# Mutating a minibinder against methylmalonyl-CoA epimerase

The surface that the binder covered on methylmalonyl-CoA epimerase from Actinomycetota was a stretch of strands bordered by helices and loops, with hydrophobic patches lying among acidic and basic side chains. The binder was a helical miniprotein of 90 residues.

Target sequence: MTFIEGIGLRRIDHVGIAVPDLGAALEWYEGALGGREVHREVNEAQGVVEAMVAWPEGGAQVQLLAPLDETSPIAKFIGSKGPGLQQLAFTVADVDAAAAALRERGARVLYDEARQGTGGSRINFVHPKDAGGVLVELVEPA

Starting binder sequence: SSAAADREAALDFATTLLMSRDFRQGYEDGMSDKDARSVGEMIADYVRDKAREAGEEPEGTEEKLKEVAPELYERIKKANEAAAKQKAKQ

The two are predicted to dock like this:
């Protein structure tokens, strides 16, 4: 099996998980699974509190998102859909090249060219229906 | 699809996008008109796909987005109006 040449996928960058309570989730991911919180953020406008969890060996991180309070869209989402996996992000060598290759295969990609993400990254998104029902993000690290 | 089902689908997708830190950064930093229209089109595609899974035709996506994500809705509406004005001048 050869590496996928047209897309340039490298690895899973992170997985986004909606949880009812950030503290309880961190207790599990840090205490039971040996992760370490490396970033925490409150977004008042969107009503979320979140943390990034990393492991000493490196690799993919876990993003934990919790509602700031009961009025948050996240709280309503969890109430109707349950907690769980929300998105999957892949590290790619070149987001625009990956997007072009995915479009050639019939996938719908959100932006016509990469946008700036966190940490100086370049990013784009794939429509969930074209990715098995999951919001897929393409990340070219800085 | 029914108005309630279309509202549910728009909420699901809008909420999923807003869960991404990278999406939120672009959104909060001032999304361009072009990007706002791309977001609106992708939401409409999602709602259409959900309606077809139920064996229905989609109904007015834009009004339903207004109900569940009013700030995103207004941004998309502004972008669509700007595009319409530019086209009318040509």
């Amino acid at each position: 099996m050869t590496f996928i040449e047209g897309i340039g996928l490298r690895r899973i960058d992170h997985v986004g998980i909606a949880v009812p309570d950030l503290g309880a989730a961190l207790e599990w991911y840090e205490g039971a699974l040996g992760g370490r919180e490396v970033h925490r953020e409150v977004n008042e406008a969107q009503g979320v509190v979140e943390a990034m969890v990393a492991w000493p060996e490196g690799g993919a991180q876990v993003q934990l998102l919790a509602p700031l309070d009961e009025t948050s869209p996240i709280a309503k989402f969890i109430g109707s859909k349950g907690p769980g996996l929300q998105q999957l992000a892949f590290t790619v060598a070149d987001v625009d090249a990956a997007a072009a290759a995915l479009r050639e295969r019939g996938a719908r990609v959100l932006y016509d060219e990469a946008r700036q993400g966190t940490g100086g990254s370049r990013i784009n998104f794939v429509h969930p229906k074209d990715a098995g029902g999951v919001l897929v993000e393409l990340v070219e690290p800085a | 699809s029914s108005a309630a089902a279309d509202r549910e689908a728009a909420l699901d997708f809008a909420t999923t996008l807003l869960m991404s830190r990278d999406f939120r950064q672009g959104y909060e930093d001032g999304m361009s008109d072009k990007d706002a229209r791309s977001v609106g089109e992708m939401i409409a595609d999602y709602v259409r796909d959900k309606a077809r899974e139920a064996g229905e035709e989609p109904e007015g996506t834009e009004e339903k987005l207004k109900e569940v994500a009013p700030e995103l809705y207004e941004r998309i509406k502004k972008a669509n109006e700007a595009a319409a004005k530019q086209k009318a001048k040509q």

All structures and binding outcomes here were computed predictions, not measurements. Each mutant was built on and compared with the baseline, the best design up to that point.

## D35I/S38Y

In the binder's third helix, Asp35 formed a salt bridge with target Arg115 and lay beside Tyr111 and Asp112, while binder Ser38 grazed target Leu110. With D35I/S38Y on the binder, predicted affinity fell far below the baseline. No reliable pose emerged. Losing the salt bridge or crowding the site with tyrosine could have been responsible.

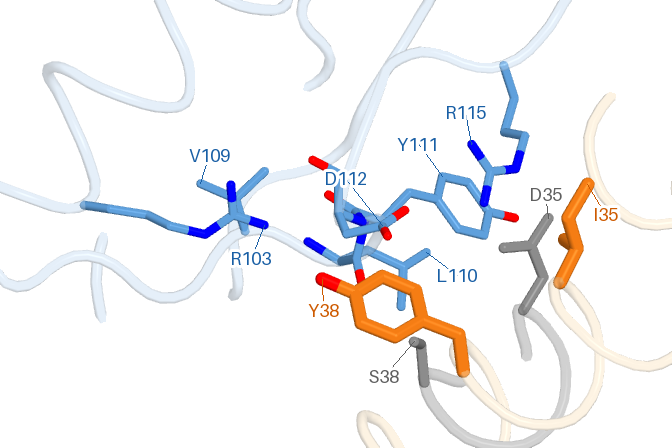
D35I/S38Y laid onto the baseline pose near target Leu110, Tyr111, Asp112 and Arg115, with old side chains gray, new ones orange and target residues blue. Throughout, dashed lines are the polar contacts of just the one model drawn; some don't hold up in repeat predictions, and the text doesn't count them.

## F23E/D49Y

Binder Phe23 rested on target Phe125, and binder Asp49 paired with target Arg108 and touched Lys129. The F23E/D49Y mutant was predicted to bind far more weakly than the baseline. It could not be placed with confidence, plausibly because it put a charge against an aromatic ring and removed a salt bridge as well.

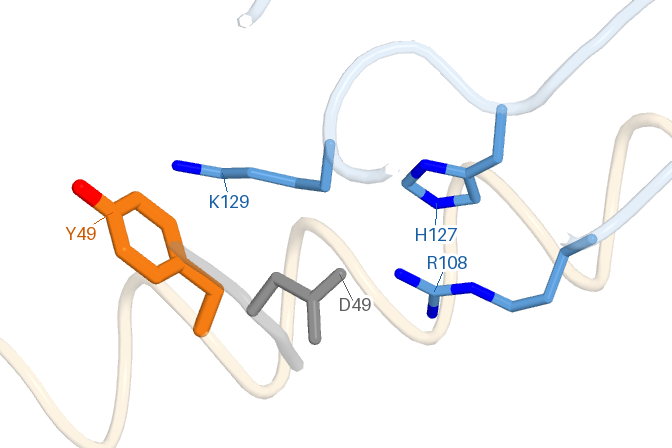
D49Y laid onto the baseline pose, with target Arg108, His127 and Lys129.

## D22Y/Y27E

Asp22, in the binder's second helix, hydrogen-bonded to target Thr118 and sat against Gly117, Ile123 and Glu137; binder Tyr27 only brushed target Gln46. Under D22Y/Y27E, modelled binding worsened sharply. No dependable pose was found, though the close surroundings of position 22 suggested too little room for tyrosine.

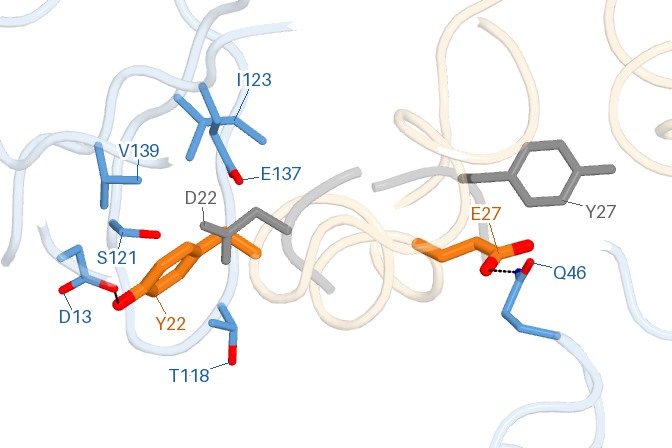
D22Y/Y27E with target Gln46, Thr118, Ile123 and Glu137.

## L17P/E28I

Leu17, in the binder's first helix, leaned on target Leu135, and binder Glu28 hydrogen-bonded to target Asn43. Modelling suggested that, upon L17P/E28I, the binder lost much of its affinity. Its placement became uncertain. Proline probably disturbed the helix, and isoleucine could not have kept the side-chain hydrogen bond.

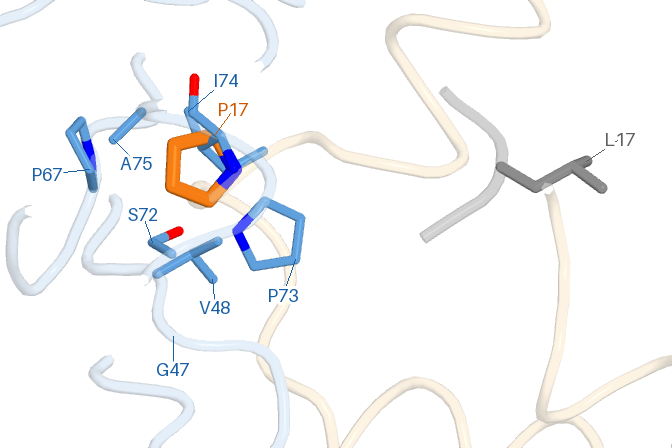
L17P laid onto the baseline pose, with target Val48, Pro67, Pro73 and Ile74.

## D22S/K64D

Binder Asp22 held its negative charge close to target Glu137, whereas Lys64, in a binder loop, had no lasting target contact. With D22S/K64D, the binder was expected to bind more tightly, and this became the baseline. Ser22 kept the hydrogen bond to the backbone of target Thr118 and added one to Glu137. A small hydroxyl probably turned repulsion into attraction, although the two mutations were not tested separately.

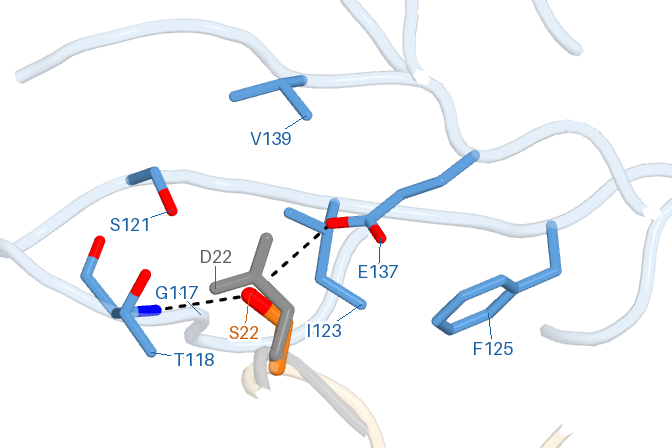
D22S with target Gly117, Thr118, Ile123 and Glu137.

## R21M/R24K

Binder Arg21 hydrogen-bonded to target His39 and formed a salt bridge with Glu41, while binder Arg24 paired with target Glu50 and touched Gln46. For R21M/R24K, predicted binding was far lower. There was no trustworthy pose to inspect, but methionine would have left this acidic patch short of a positive partner.

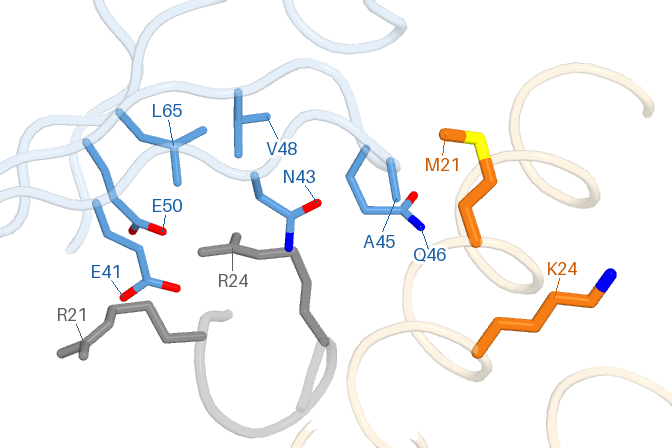
R21M/R24K laid onto the baseline pose, with target Glu41, Gln46 and Glu50.

## M42F/A79M

Met42, in the binder's third helix, lay against target Arg108, Val109, Leu110 and His127; Ala79, in its fourth, made no steady contact. With M42F/A79M on the binder, predicted affinity increased, and both mutations were carried forward. Phe42 kept those neighbors, reached target Phe125 and Val126, and made a backbone hydrogen bond to His127. Binder Met79 met target Ala45. The ring likely filled the hydrophobic patch better, but either mutation may have contributed.

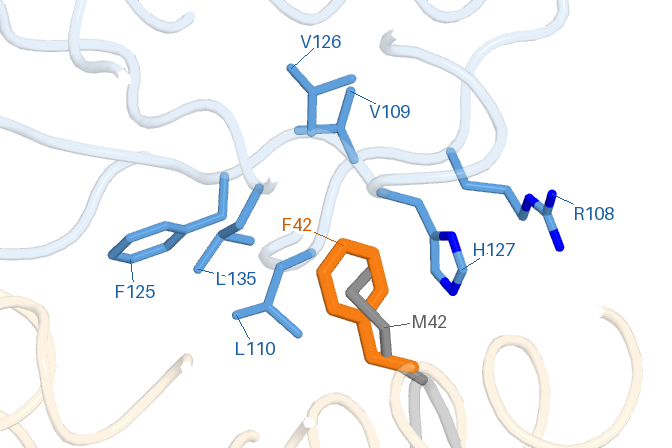
M42F with target Leu110, Phe125, Val126 and His127.

## S20L/D45Y

Ser20, in the loop after the binder's first helix, touched target Phe125 and hydrogen-bonded to Glu137. Binder Asp45 paired with target Arg108 and contacted His127. Against the baseline, S20L/D45Y was predicted to bind much more weakly. It gave no convincing pose, perhaps because bulky side chains had displaced short polar partners at both sites.

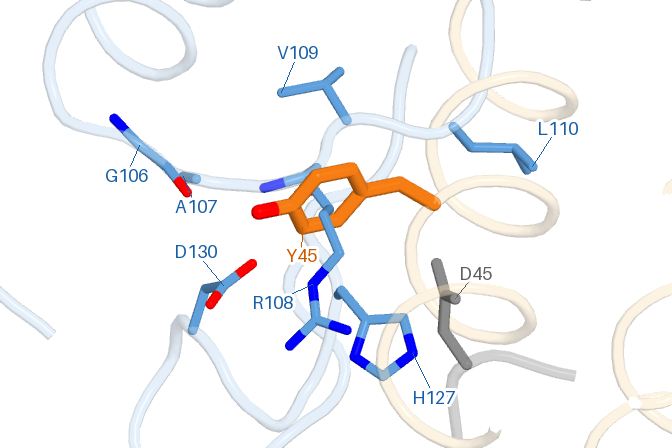
D45Y laid onto the baseline pose, with target Arg108, Leu110 and His127.

## T16V/S38Q

Binder Thr16 rested on target Leu135, and binder Ser38 scarcely reached target Leu110. Under T16V/S38Q, modelled binding held about level, and the baseline was unchanged. Val16 added target Phe77 and Gln38 met target Tyr111, but binder Phe42 and Met79 lost target Val109 and Ala45, respectively. The gains and losses may have cancelled.

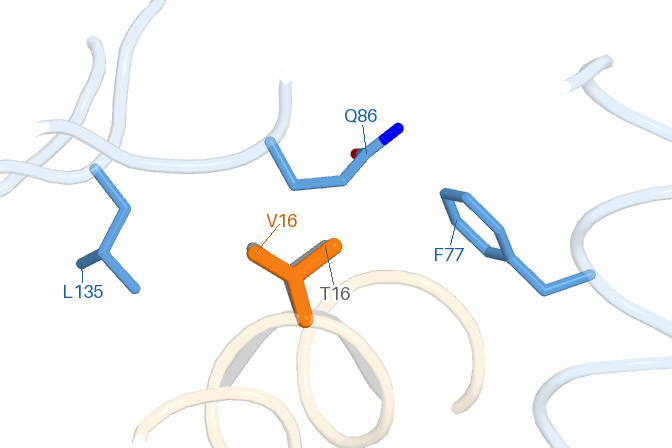
T16V with target Phe77, Gln86 and Leu135.

## F13L/S38Q/K50E

Binder Phe13 touched target Pro128 and Leu135, binder Ser38 still grazed target Leu110, and binder Lys50 had no steady partner. Modelling suggested that, upon F13L/S38Q/K50E, the binder gained affinity, and all three mutations entered the baseline.

Leu13 kept target Pro128. Gln38 lay against target Tyr111 and hydrogen-bonded to Asp112 and Arg115, and the binder's new Glu50 formed a salt bridge with target Lys129. Neighboring contacts shifted too, with binder Ser22 losing its bond to target Glu137. The added polar pairs plausibly helped, but S38Q had brought no gain alongside T16V, and no single mutation could be credited.

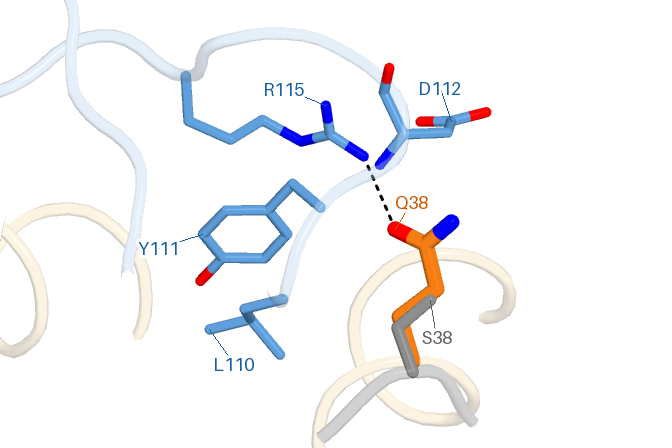
S38Q with target Leu110, Tyr111, Asp112 and Arg115.

## T16G/S20Q

Binder Thr16 contacted target Leu135, and binder Ser20 bonded to target Glu137. With T16G/S20Q, the binder was expected to bind less tightly. Gly16 hardly reached Leu135, while Gln20 hydrogen-bonded to target Gln87 in place of Glu137. Glycine probably cost both packing and helix stability, and position 20 may have preferred a short side chain.

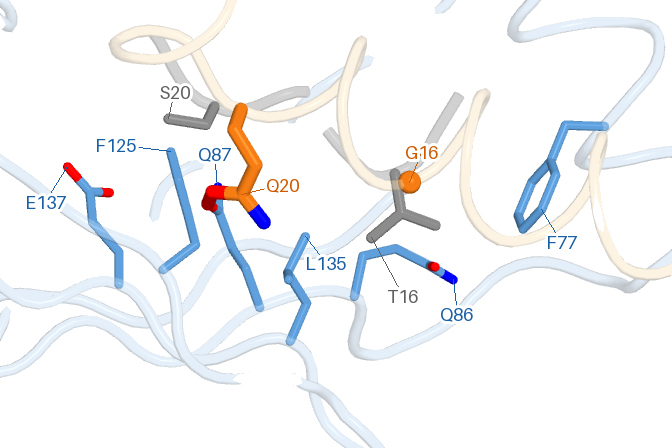
T16G/S20Q with target Gln87, Phe125, Leu135 and Glu137.

## R24N/E53Q

Binder Arg24 and Glu53 formed salt bridges with target Glu50 and Lys129, respectively. For R24N/E53Q, computed binding was lower. Asn24 hydrogen-bonded to target Gln46 and Gln53 to target Lys129, but these neutral amides apparently could not make up for the lost charge pairs.

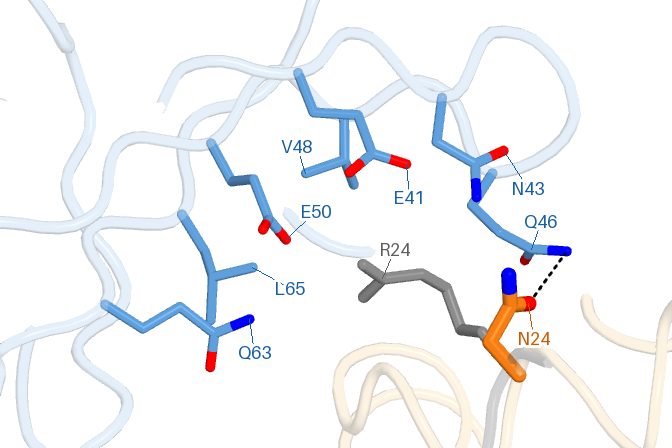
R24N with target Asn43, Gln46 and Glu50.

## R21N/E53W

Binder Arg21 engaged target His39, Glu41, Glu50 and Thr118, and binder Glu53 paired with target Lys129. With R21N/E53W on the binder, predicted affinity decreased steeply. Asn21 hydrogen-bonded to both target glutamates but no longer reached His39, and Trp53 found no steady partner. Again, hydrogen bonds seemed a poor exchange for salt bridges.

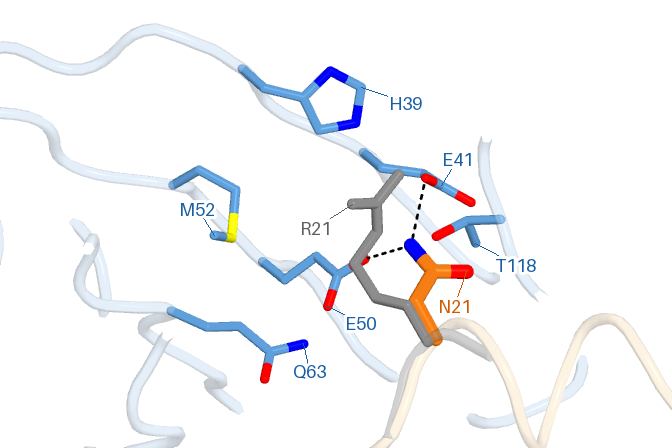
R21N with target His39, Glu41, Glu50 and Thr118.

## L18H/M19R

At the end of the binder's first helix, Leu18 skimmed target Gln46, and Met19 nestled among target Ala18, Leu65, Ile74, Phe77 and Gln86. The L18H/M19R mutant was predicted to bind more weakly than the baseline. His18 settled against target Gln46, and Arg19 hydrogen-bonded to target Gln86 but lost Ile74 and Phe77. This largely hydrophobic pocket probably suited methionine better than a charged group.

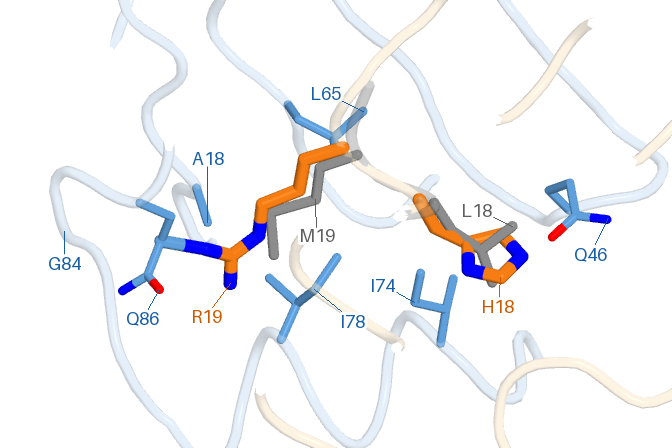
L18H/M19R with target Gln46, Leu65, Ile74 and Gln86.

## R21H/R24K/E67I

Binder Arg21 and Arg24 paired with target Glu41 and Glu50, while Glu67, in a binder loop, had no regular contact. Under R21H/R24K/E67I, modelled binding worsened greatly. Lys24 preserved the salt bridge to target Glu50, and His21 hydrogen-bonded to that residue but lost target His39 and Glu41. Every mutant replacing Arg21 had fared much worse, suggesting that its reach and charge mattered, although it was never changed alone.

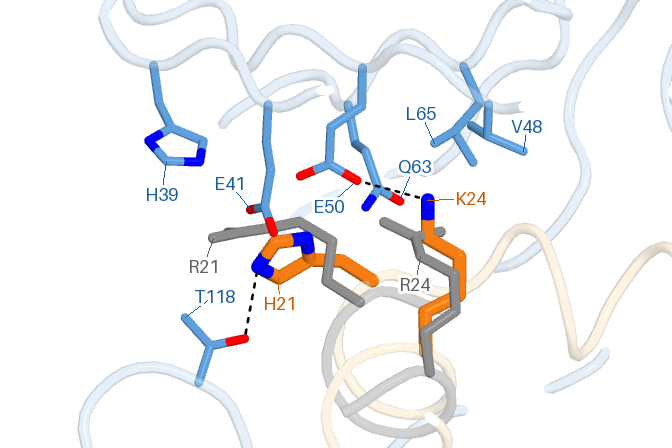
R21H/R24K with target His39, Glu41 and Glu50.

## Q25H/M31H

Binder Gln25 hydrogen-bonded to the backbone of target Gly117, and Met31, in a binder loop, lightly touched target Tyr111. Modelling suggested that, upon Q25H/M31H, the binder lost a great deal of affinity. Without a reliable pose, the contacts could not explain so large a drop, though histidine may have missed the backbone bond.

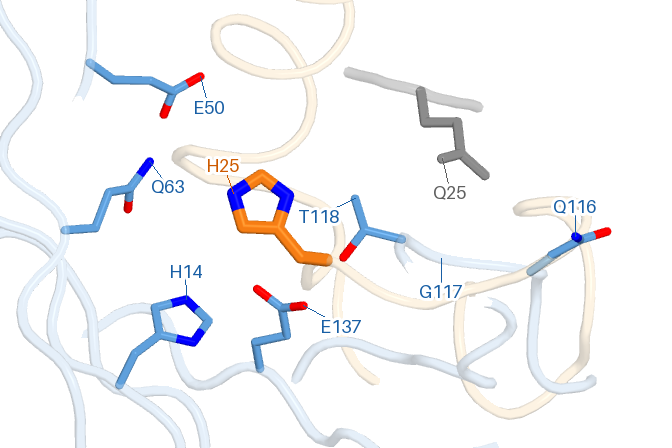
Q25H laid onto the baseline pose, with target Gln116, Gly117 and Thr118.

## Y27L/E57D

Tyr27, in the binder's second helix, now lay against target Gln46, and Glu57, in a binder loop, had no steady contact. With Y27L/E57D, the binder was expected to bind more tightly, and both mutations were kept. Leu27 still touched Gln46, and Asp57 remained unengaged. Elsewhere, binder Thr15 gained target Pro73, and binder Gln38 traded its hydrogen bond to target Arg115 for one to the Asp112 backbone. These small shifts did not clearly explain the gain.

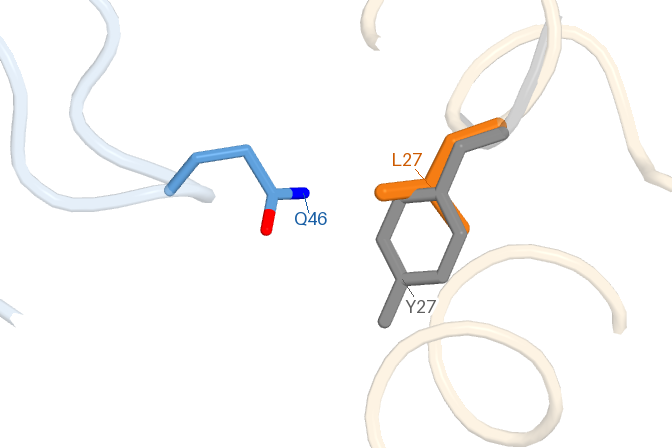
Y27L with target Gln46.

## D12E/Q25F

Binder Asp12 formed a salt bridge with target Lys81, and binder Gln25 bonded to the backbone of target Gly117. For D12E/Q25F, predicted binding was lower. Glu12 kept the bridge, while Phe25 spread over target Gln116, Gly117 and Thr118 without the hydrogen bond. Binder Glu28 also lost its bond to target Gln46. As with histidine, a ring at position 25 may have been a poor substitute for the amide.

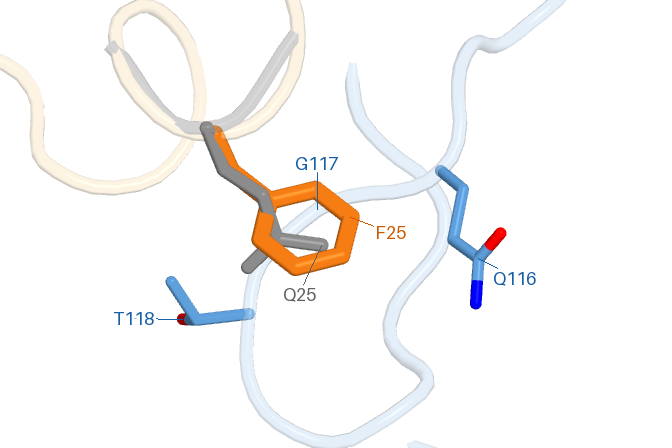
Q25F with target Gln116, Gly117 and Thr118.

## The final design and what the target wanted

The best design combined D22S/K64D, M42F/A79M, F13L/S38Q/K50E and Y27L/E57D. It had a confidently modelled interface and was predicted to bind far better than the start.

Final binder sequence: SSAAADREAALDLATTLLMSRSFRQGLEDGMSDKDARQVGEFIADYVRDEAREAGEDPEGTEEDLKEVAPELYERIKKMNEAAAKQKAKQ

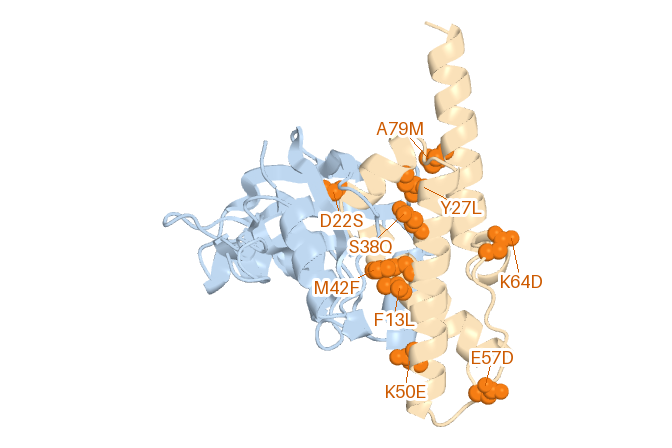
The final complex, with the target pale blue, the binder pale orange and side chains that differ from the start as orange spheres.

The predictions favored charges matched to each part of the surface. Binder Arg21 and Arg24 served the acidic patch of target Glu41 and Glu50. Acidic binder residues at 45, 49, 50 and 53 answered target Arg108 and Lys129, while binder Asp35 paired with target Arg115 and binder Asp12 with target Lys81.

Between these pairs, the favored design placed hydrophobic side chains: binder Met19 among target Leu65, Ile74 and Phe77, binder Leu17 and Phe23 on target Phe125, and binder Phe42 across target Leu110, Phe125 and His127. Near target Glu137, the predictions preferred small, neutral hydrogen-bonding residues, with serine at binder positions 20 and 22. Glutamines at binder positions 25 and 38 reached the target backbone at Gly117 and Asp112.

The predictions disfavored mutants that removed salt bridges, enlarged binder position 20 or 22, charged position 19 or 23, put a ring at 25, or introduced proline or glycine into the first helix. Because every mutant carried more than one mutation, each of these preferences remained an inference.